# Shaping a minibinder for an ASCH domain protein

The target is an ASCH domain-containing protein from Bacillota, and the sequence here may cover just one domain.

Target sequence: MESTVKVLSLKEPWASLIAFGPKRIETRSWRTRYRGPLYIHASAARPSRSDPHIRELSELLPGREPACGLILCRCLLTGCVPMDEEFLSSMTDPTERLCGEYAPGRFAWLLGDVQVLSEPVPAKGRLGIWTFTLPDSQL

The binding site consists mostly of loops. Target W30, L127 and W130 offer nonpolar surface, while R31, R33, R106, K124 and R126 supply positive charge. The binder is a helical, 66-residue minibinder.

Starting design: QEQGESESARRELRQLIAQVERELSSGEDYDKSDVIHFLKQLLESFEELEEERKMIRALLEKVRAQ

Predicted starting complex, target first:
């Protein structure tokens, strides 16, 4: 038995920061009206160990290797809010700010109910929110 | 300052458009409805930048014709 699910691709370590770490807000230049179950996919791009920002983020994931090319977790997309002046002034969590890009004109995608898959699923990343077929055991 | 922000938005949108163009030209199957949905999200998100919006509308027509 299989079902079609909605998937969003992120580079490592941002995908792992959602699945295994503290990241619960995904920041994007574009918005969506979709709400509901969303699977998080780690894209194929390998993170650069020489990038100091990547190193700082990796400290939030001790002992973990990048999970490139894998669907890692299911979450719930509960909101998509524009980063207006009020949002930016009130969103002061330093960990979330480290894990995203907060600037006017961008959007905050609010994620909850993160559930790590018992077995990660290999998949090729696609643009935007994309559809993928998973066995019902991973739903 | 404001021009720098507008130029940054233009650069990012052009990068997103180029990514769509690469996907469409790759020869791999793609889900037409996913691509159409993404292009519409870009139009909803970038309400300015009329030249780039024209490019998005042209891509929408191309995907629907296939």
């Amino acid at each position: 038995m299989e079902s079609t699910v909605k998937v969003l691709s992120l580079k490592e370590p941002w995908a792992s920061l959602i699945a295994f770490g503290p990241k619960r807000i995904e920041t994007r230049s574009w918005r969506t009206r979709y709400r509901g179950p969303l699977y998080i996919h780690a894209s194929a791009a390998r993170p650069s160990r020489s990038d100091p920002h990547i190193r700082e983020l990796s400290e939030l994931l001790p002992g973990r290797e990048p999970a490139c090319g894998l669907i890692l977790c299911r979450c719930l997309l509960t909101g998509c809010v524009p980063m207006d002046e009020e949002f930016l002034s009130s969103m002061t969590d330093p960990t979330e700010r480290l894990c995203g890009e907060y600037a006017p004109g961008r959007f905050a995608w609010l994620l909850g109910d993160v559930q790590v898959l018992s077995e990660p699923v290999p998949a090729k990343g696609r643009l935007g929110i994309w559809t993928f077929t998973l066995p019902d055991s991973q739903l | 300052q404001e021009q720098g922000e507008s130029e940054s938005a233009r650069r990012e949108l052009r990068q997103l458009i180029a990514q769509v163009e690469r996907e469409l030209s790759s020869g791999e199957d793609y889900d037409k409805s996913d691509v159409i949905h993404f292009l519409k999200q870009l139009l909803e998100s970038f309400e300015e930048l009329e030249e780039e919006r024209k490019m998005i509308r042209a891509l929408l027509e191309k995907v629907r014709a296939q």

All structures and binding outcomes here come from computation, with nothing measured in a laboratory. Each candidate is made from the running best, initially the starting design, and compared with it.

## The surface around target W30, L127 and W130

Problem: Binder V20, in helix 1, rests against target L127. Binder D34, in helix 2, touches target W130 and hydrogen-bonds to T131. What do V20->W and D34->I do together?

Solution: The pair is predicted to destabilize the complex greatly, and no reliable placement emerges. Tryptophan may crowd L127, and isoleucine's side chain cannot hydrogen-bond, so either could be responsible.

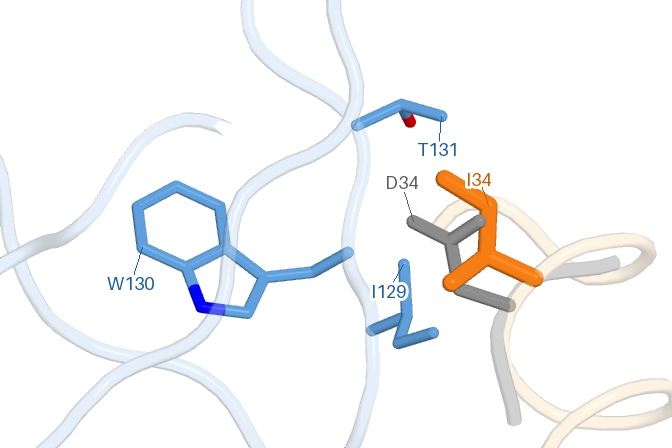
D34->I overlaid on the earlier pose near target W130 and T131, with the old side chain gray, the new one orange and target residues blue. Only one of the repeated predictions is pictured each time, with dashes for its possible hydrogen bonds; a bond that most other predictions lack is treated as absent in the text.

Problem: Binder Q19, in helix 1, touches target L127. Binder S45, in helix 2, meets target W30 and hydrogen-bonds to the R31 backbone. How do Q19->Y and S45->K fare?

Solution: This candidate is far less likely to bind, by the model. It sits differently, with Y19 against target W30, L127 and G128 and hydrogen-bonded to the G128 backbone. K45 finds no lasting partner, perhaps because a long cation fits poorly beside target arginines, though neither substitution is tested alone.

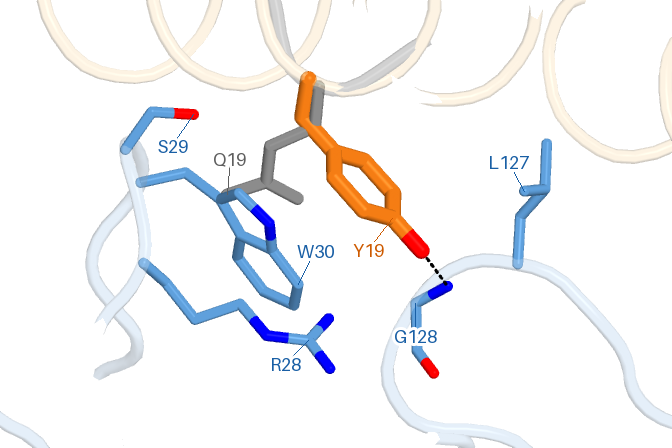
Q19->Y near target W30, L127 and G128, with the old binder overlaid on the new pose.

Problem: Binder F38, in helix 2, lies against target W30, L127 and G128, sharing L127 with binder Q19. What follows from Q19->N with F38->I?

Solution: The change is computed to be highly unfavorable, leaving the binder's position uncertain. The smaller side chains may fall short of this surface.

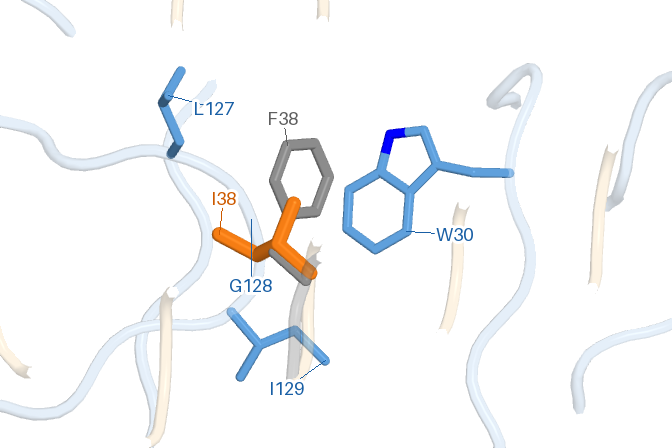
F38->I overlaid on the earlier pose near target W30, L127, G128 and I129.

Problem: Binder D34 hydrogen-bonds to target T131, including its backbone. What happens when D34->N alone keeps the size and removes the charge?

Solution: The substitution is predicted to destabilize the complex. N34 still touches target W130 but bonds to the L127 backbone instead, and binder D31 also loses its bond to T131. The carboxylate probably suits T131 because both its oxygens accept hydrogen bonds.

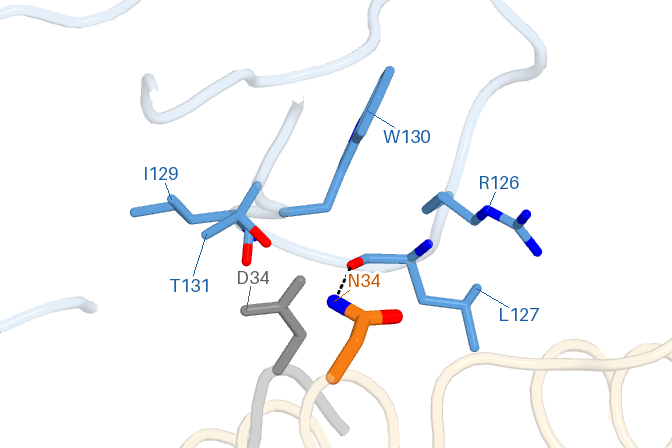
D34->N near target L127, W130 and T131.

Problem: Binder F46, in a loop, touches target S29, while F38 spans target W30, L127 and G128. What is the effect of F38->I with F46->L?

Solution: Binding becomes much less likely, by the model, which cannot place the binder with confidence. Both positions stay nonpolar, suggesting that ring size or shape matters at one or both.

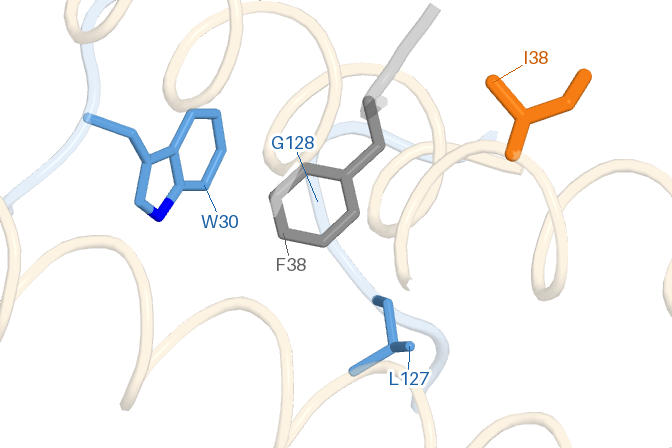
F38->I overlaid on the earlier pose beside target W30, L127 and G128.

## Helix 1 and the target's charged rim

Problem: Binder E23, in helix 1, leans on target L127. What does E23->P do?

Solution: Proline is computed to be strongly unfavorable, and no dependable arrangement is found. Lacking a backbone amide hydrogen, it probably disturbs the helix.

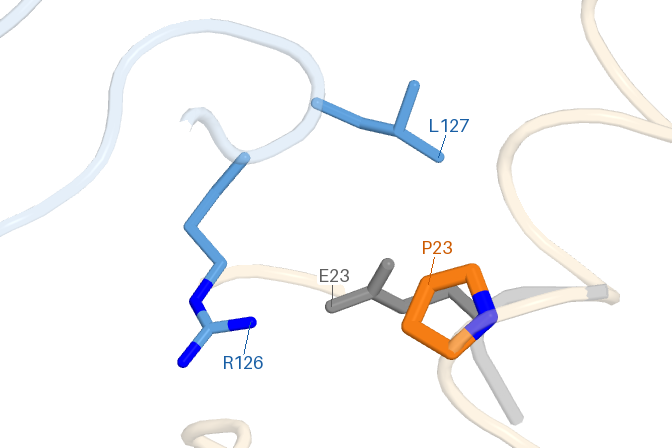
E23->P overlaid on the earlier pose near target R126 and L127.

Problem: Binder E12, in helix 1, hydrogen-bonds to target S29 and forms a salt bridge with R106. Binder D29, in a loop, grazes target R126. How do E12->V and D29->G fare?

Solution: Together they are predicted to destabilize the complex severely, and the binding geometry is unresolved. Valine cannot form the salt bridge and glycine may loosen the loop, but their effects cannot be separated.

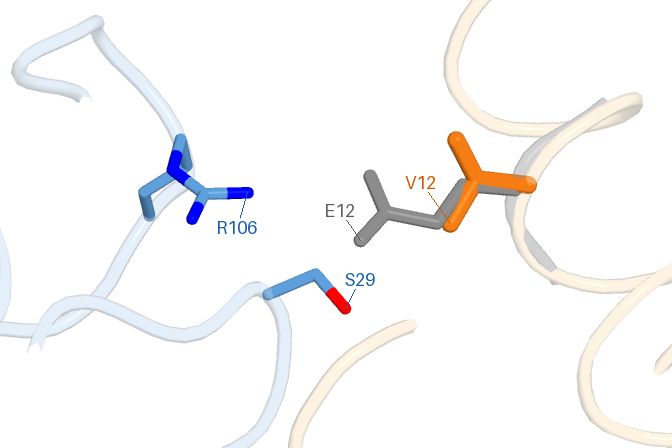
E12->V overlaid on the earlier pose near target S29 and R106.

Problem: Binder E44, in helix 2, forms a salt bridge with target R33. What comes of E44->N?

Solution: By the model, this candidate is much less likely to bind. A backbone hydrogen bond to R33 replaces the bridge, and the binder shifts, bringing its L16 onto target W30 and its E12 away from target S29. The charge pair may help hold the helices in position.

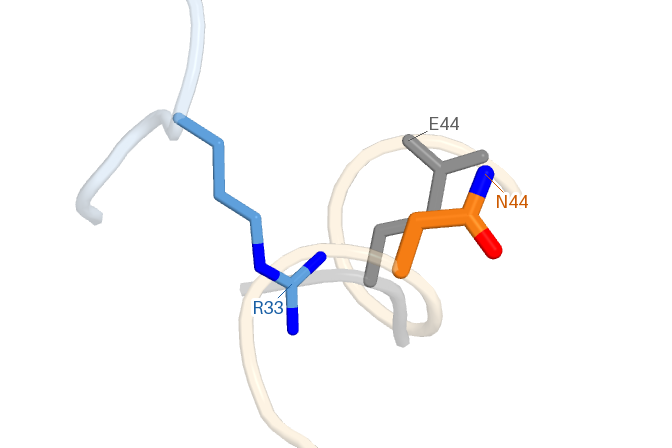
E44->N near target R33, with the old binder overlaid on the new pose.

Problem: Binder E12 engages target S29 and R106. How does the similarly shaped but neutral E12->Q compare?

Solution: It is computed to be very unfavorable. Q12 still touches S29 but loses the hydrogen bond and the R106 salt bridge. A new bridge from binder E47 to target R31 does not compensate, suggesting that the charge at position 12 matters.

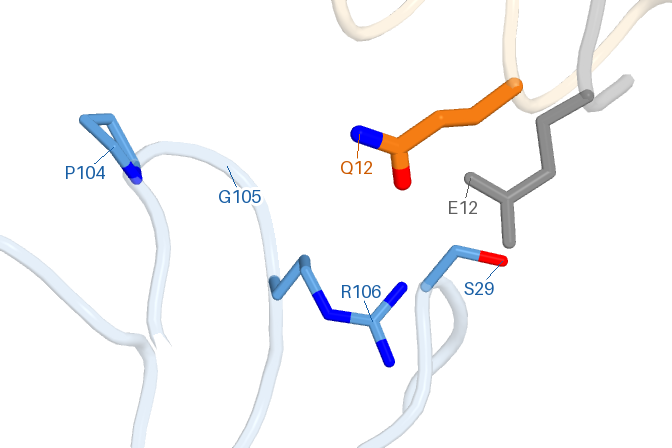
E12->Q near target S29 and R106.

Problem: Binder E44 pairs with target R33. What if E44->L puts a nonpolar side chain there?

Solution: Leucine is predicted to destabilize the complex greatly, with no trustworthy placement. Since it generally suits helices, the missing charge is the likelier cause.

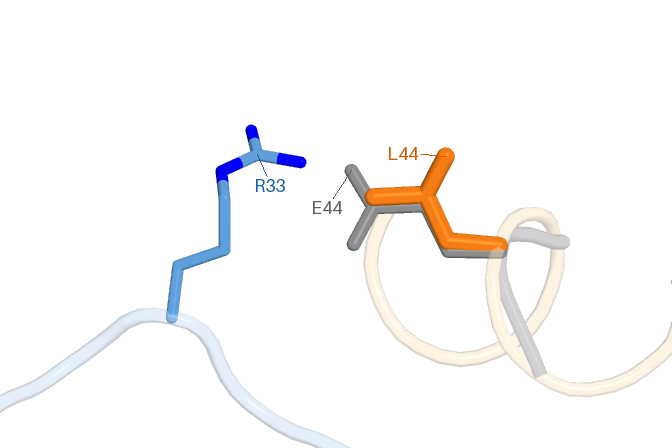
E44->L overlaid on the earlier pose near target R33.

Problem: Binder S8, in helix 1, has no consistent target contact, while E44 reaches target R33. What do S8->R and E44->D do together?

Solution: They are predicted to stabilize the complex, and both enter the running best. D44 keeps the R33 bridge and adds a salt bridge and a backbone hydrogen bond with target R31. R8 only brushes target A103, while binder E12 loses its hydrogen bond to target S29 and sits near the like-charged E101. The shorter acid plausibly fits this loop better, although neither substitution can be credited alone.

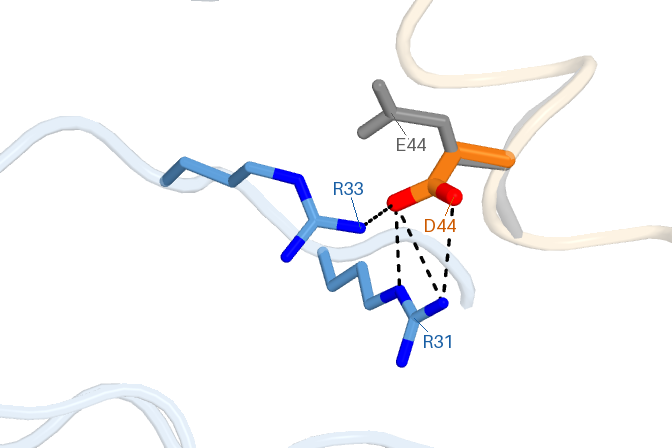
E44->D near target R31 and R33.

## Target T32, the R126 loop and the periphery

Problem: Binder Q41, in helix 2, touches target W30 and T32 and hydrogen-bonds to T32. What does shortening it with Q41->N do?

Solution: The candidate is more likely to bind, by the model, and becomes the running best. N41 lies against target W30, R31 and T32 without that hydrogen bond. Binder S45 gains contact with target F107, while D44 loses its bridge to target R31. A snugger fit may outweigh the lost polar contacts.

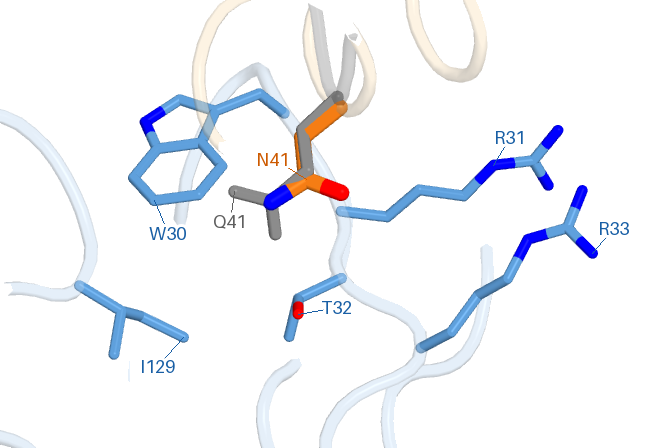
Q41->N near target W30, R31 and T32.

Problem: Binder S6, in helix 1, makes no sustained contact with the target. What follows from S6->R?

Solution: The substitution is computed to be about neutral and is not kept. R6 also lacks a regular partner, which probably explains the result.

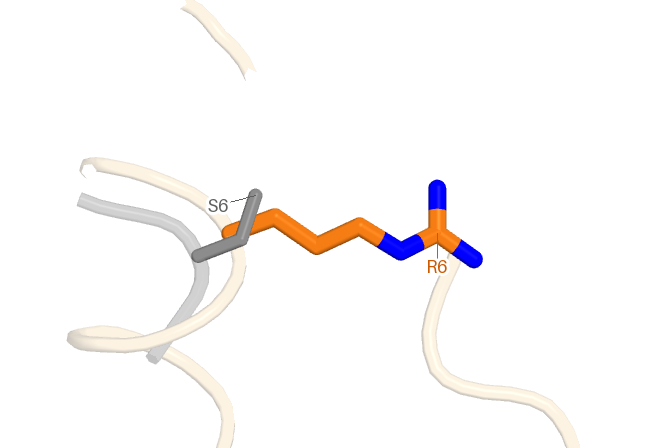
S6->R, with no target residue close enough to draw.

Problem: Binder D29 skims target R126 from its loop, and binder E50, in helix 3, has no stable target contact. How do D29->P and E50->P fare?

Solution: Predicted stability is essentially unchanged, so the running best stays. P29 makes a backbone hydrogen bond to R126, and binder E23 bonds to the target L127 backbone. However, E23 loses a salt bridge it has with R126 in the running best, and binder D31 releases target T131. The gains and losses may cancel.

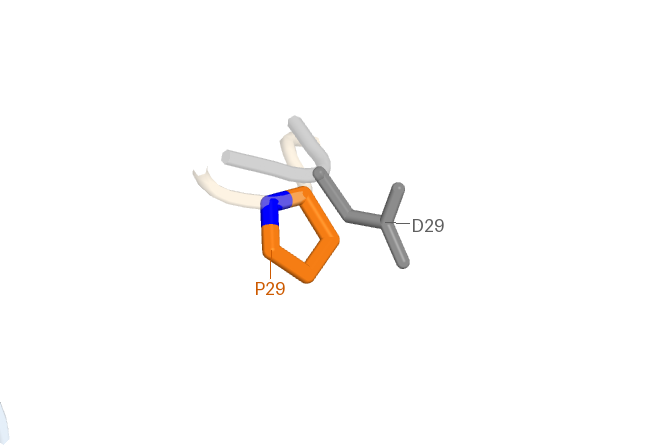
D29->P, with no target residue near enough to draw.

Problem: Binder D34 meets target W130 and T131, and F38 covers target W30, L127 and G128. What results from D34->R with F38->V?

Solution: The pair is computed to be highly unfavorable. R34 touches target R126 and W130 and bonds to the L127 backbone but leaves T131, while V38 reaches only L127. Charge reversal and reduced nonpolar contact could each contribute.

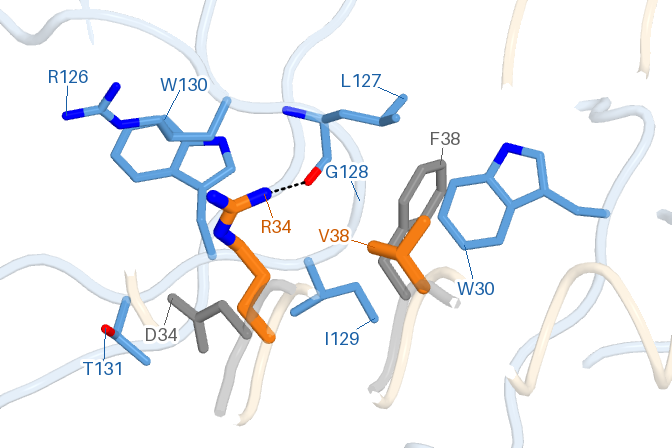
D34->R and F38->V near target W30, R126, L127, W130 and T131.

Problem: Binder E23 touches target L127 and forms a salt bridge with R126. What does E23->V do?

Solution: The candidate is about as likely to bind, by the model, and is not carried forward. V23 keeps the L127 contact without the bridge, while binder E28 loses its bridge to R126 and F38 leaves L127. This tolerance suggests that proline's earlier penalty comes from the backbone rather than the lost charge.

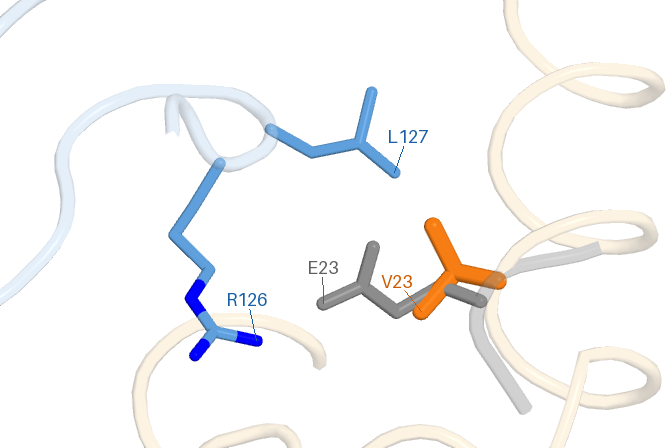
E23->V near target R126 and L127.

## The whole interface

The overall best design carries S8->R, Q41->N and E44->D. By the model, it is far more likely to bind than the starting design, and its interface is predicted with confidence.

Final design: QEQGESERARRELRQLIAQVERELSSGEDYDKSDVIHFLKNLLDSFEELEEERKMIRALLEKVRAQ

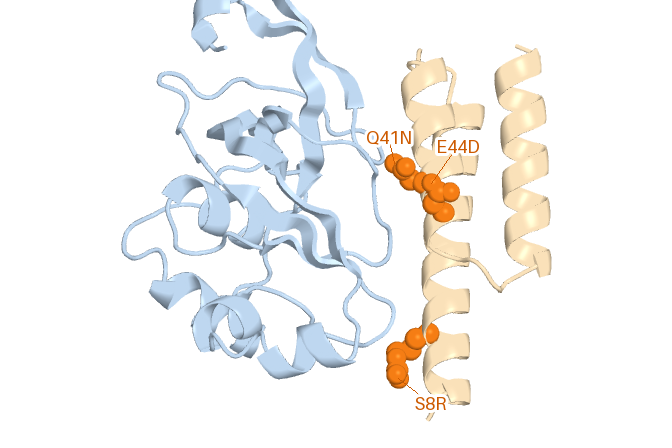
The final complex, with the target pale blue, the binder pale orange and the side chains that differ from the start as orange spheres.

The predictions favor a nonpolar center bordered by acids. Binder F38 and L42 cover target W30, while Q19, V20 and E23 gather around target L127. An aromatic ring at position 38 appears preferable, although it is only ever replaced alongside another substitution.

Around that center, the predictions favor binder E12 facing target R106, D34 hydrogen-bonding to target T131, and an acid at position 44 facing target R33. Short polar side chains seem to suit the target loop from W30 to R33, most clearly binder N41, with D44 and S45 supported only by paired substitutions.

Binder positions 6, 23, 29 and 50 tolerate some change. The predictions argue against removing the negative charge at 12, 34 or 44, against proline at 23 and, less certainly, against shrinking F38 or adding bulk at 19, 20 or 45.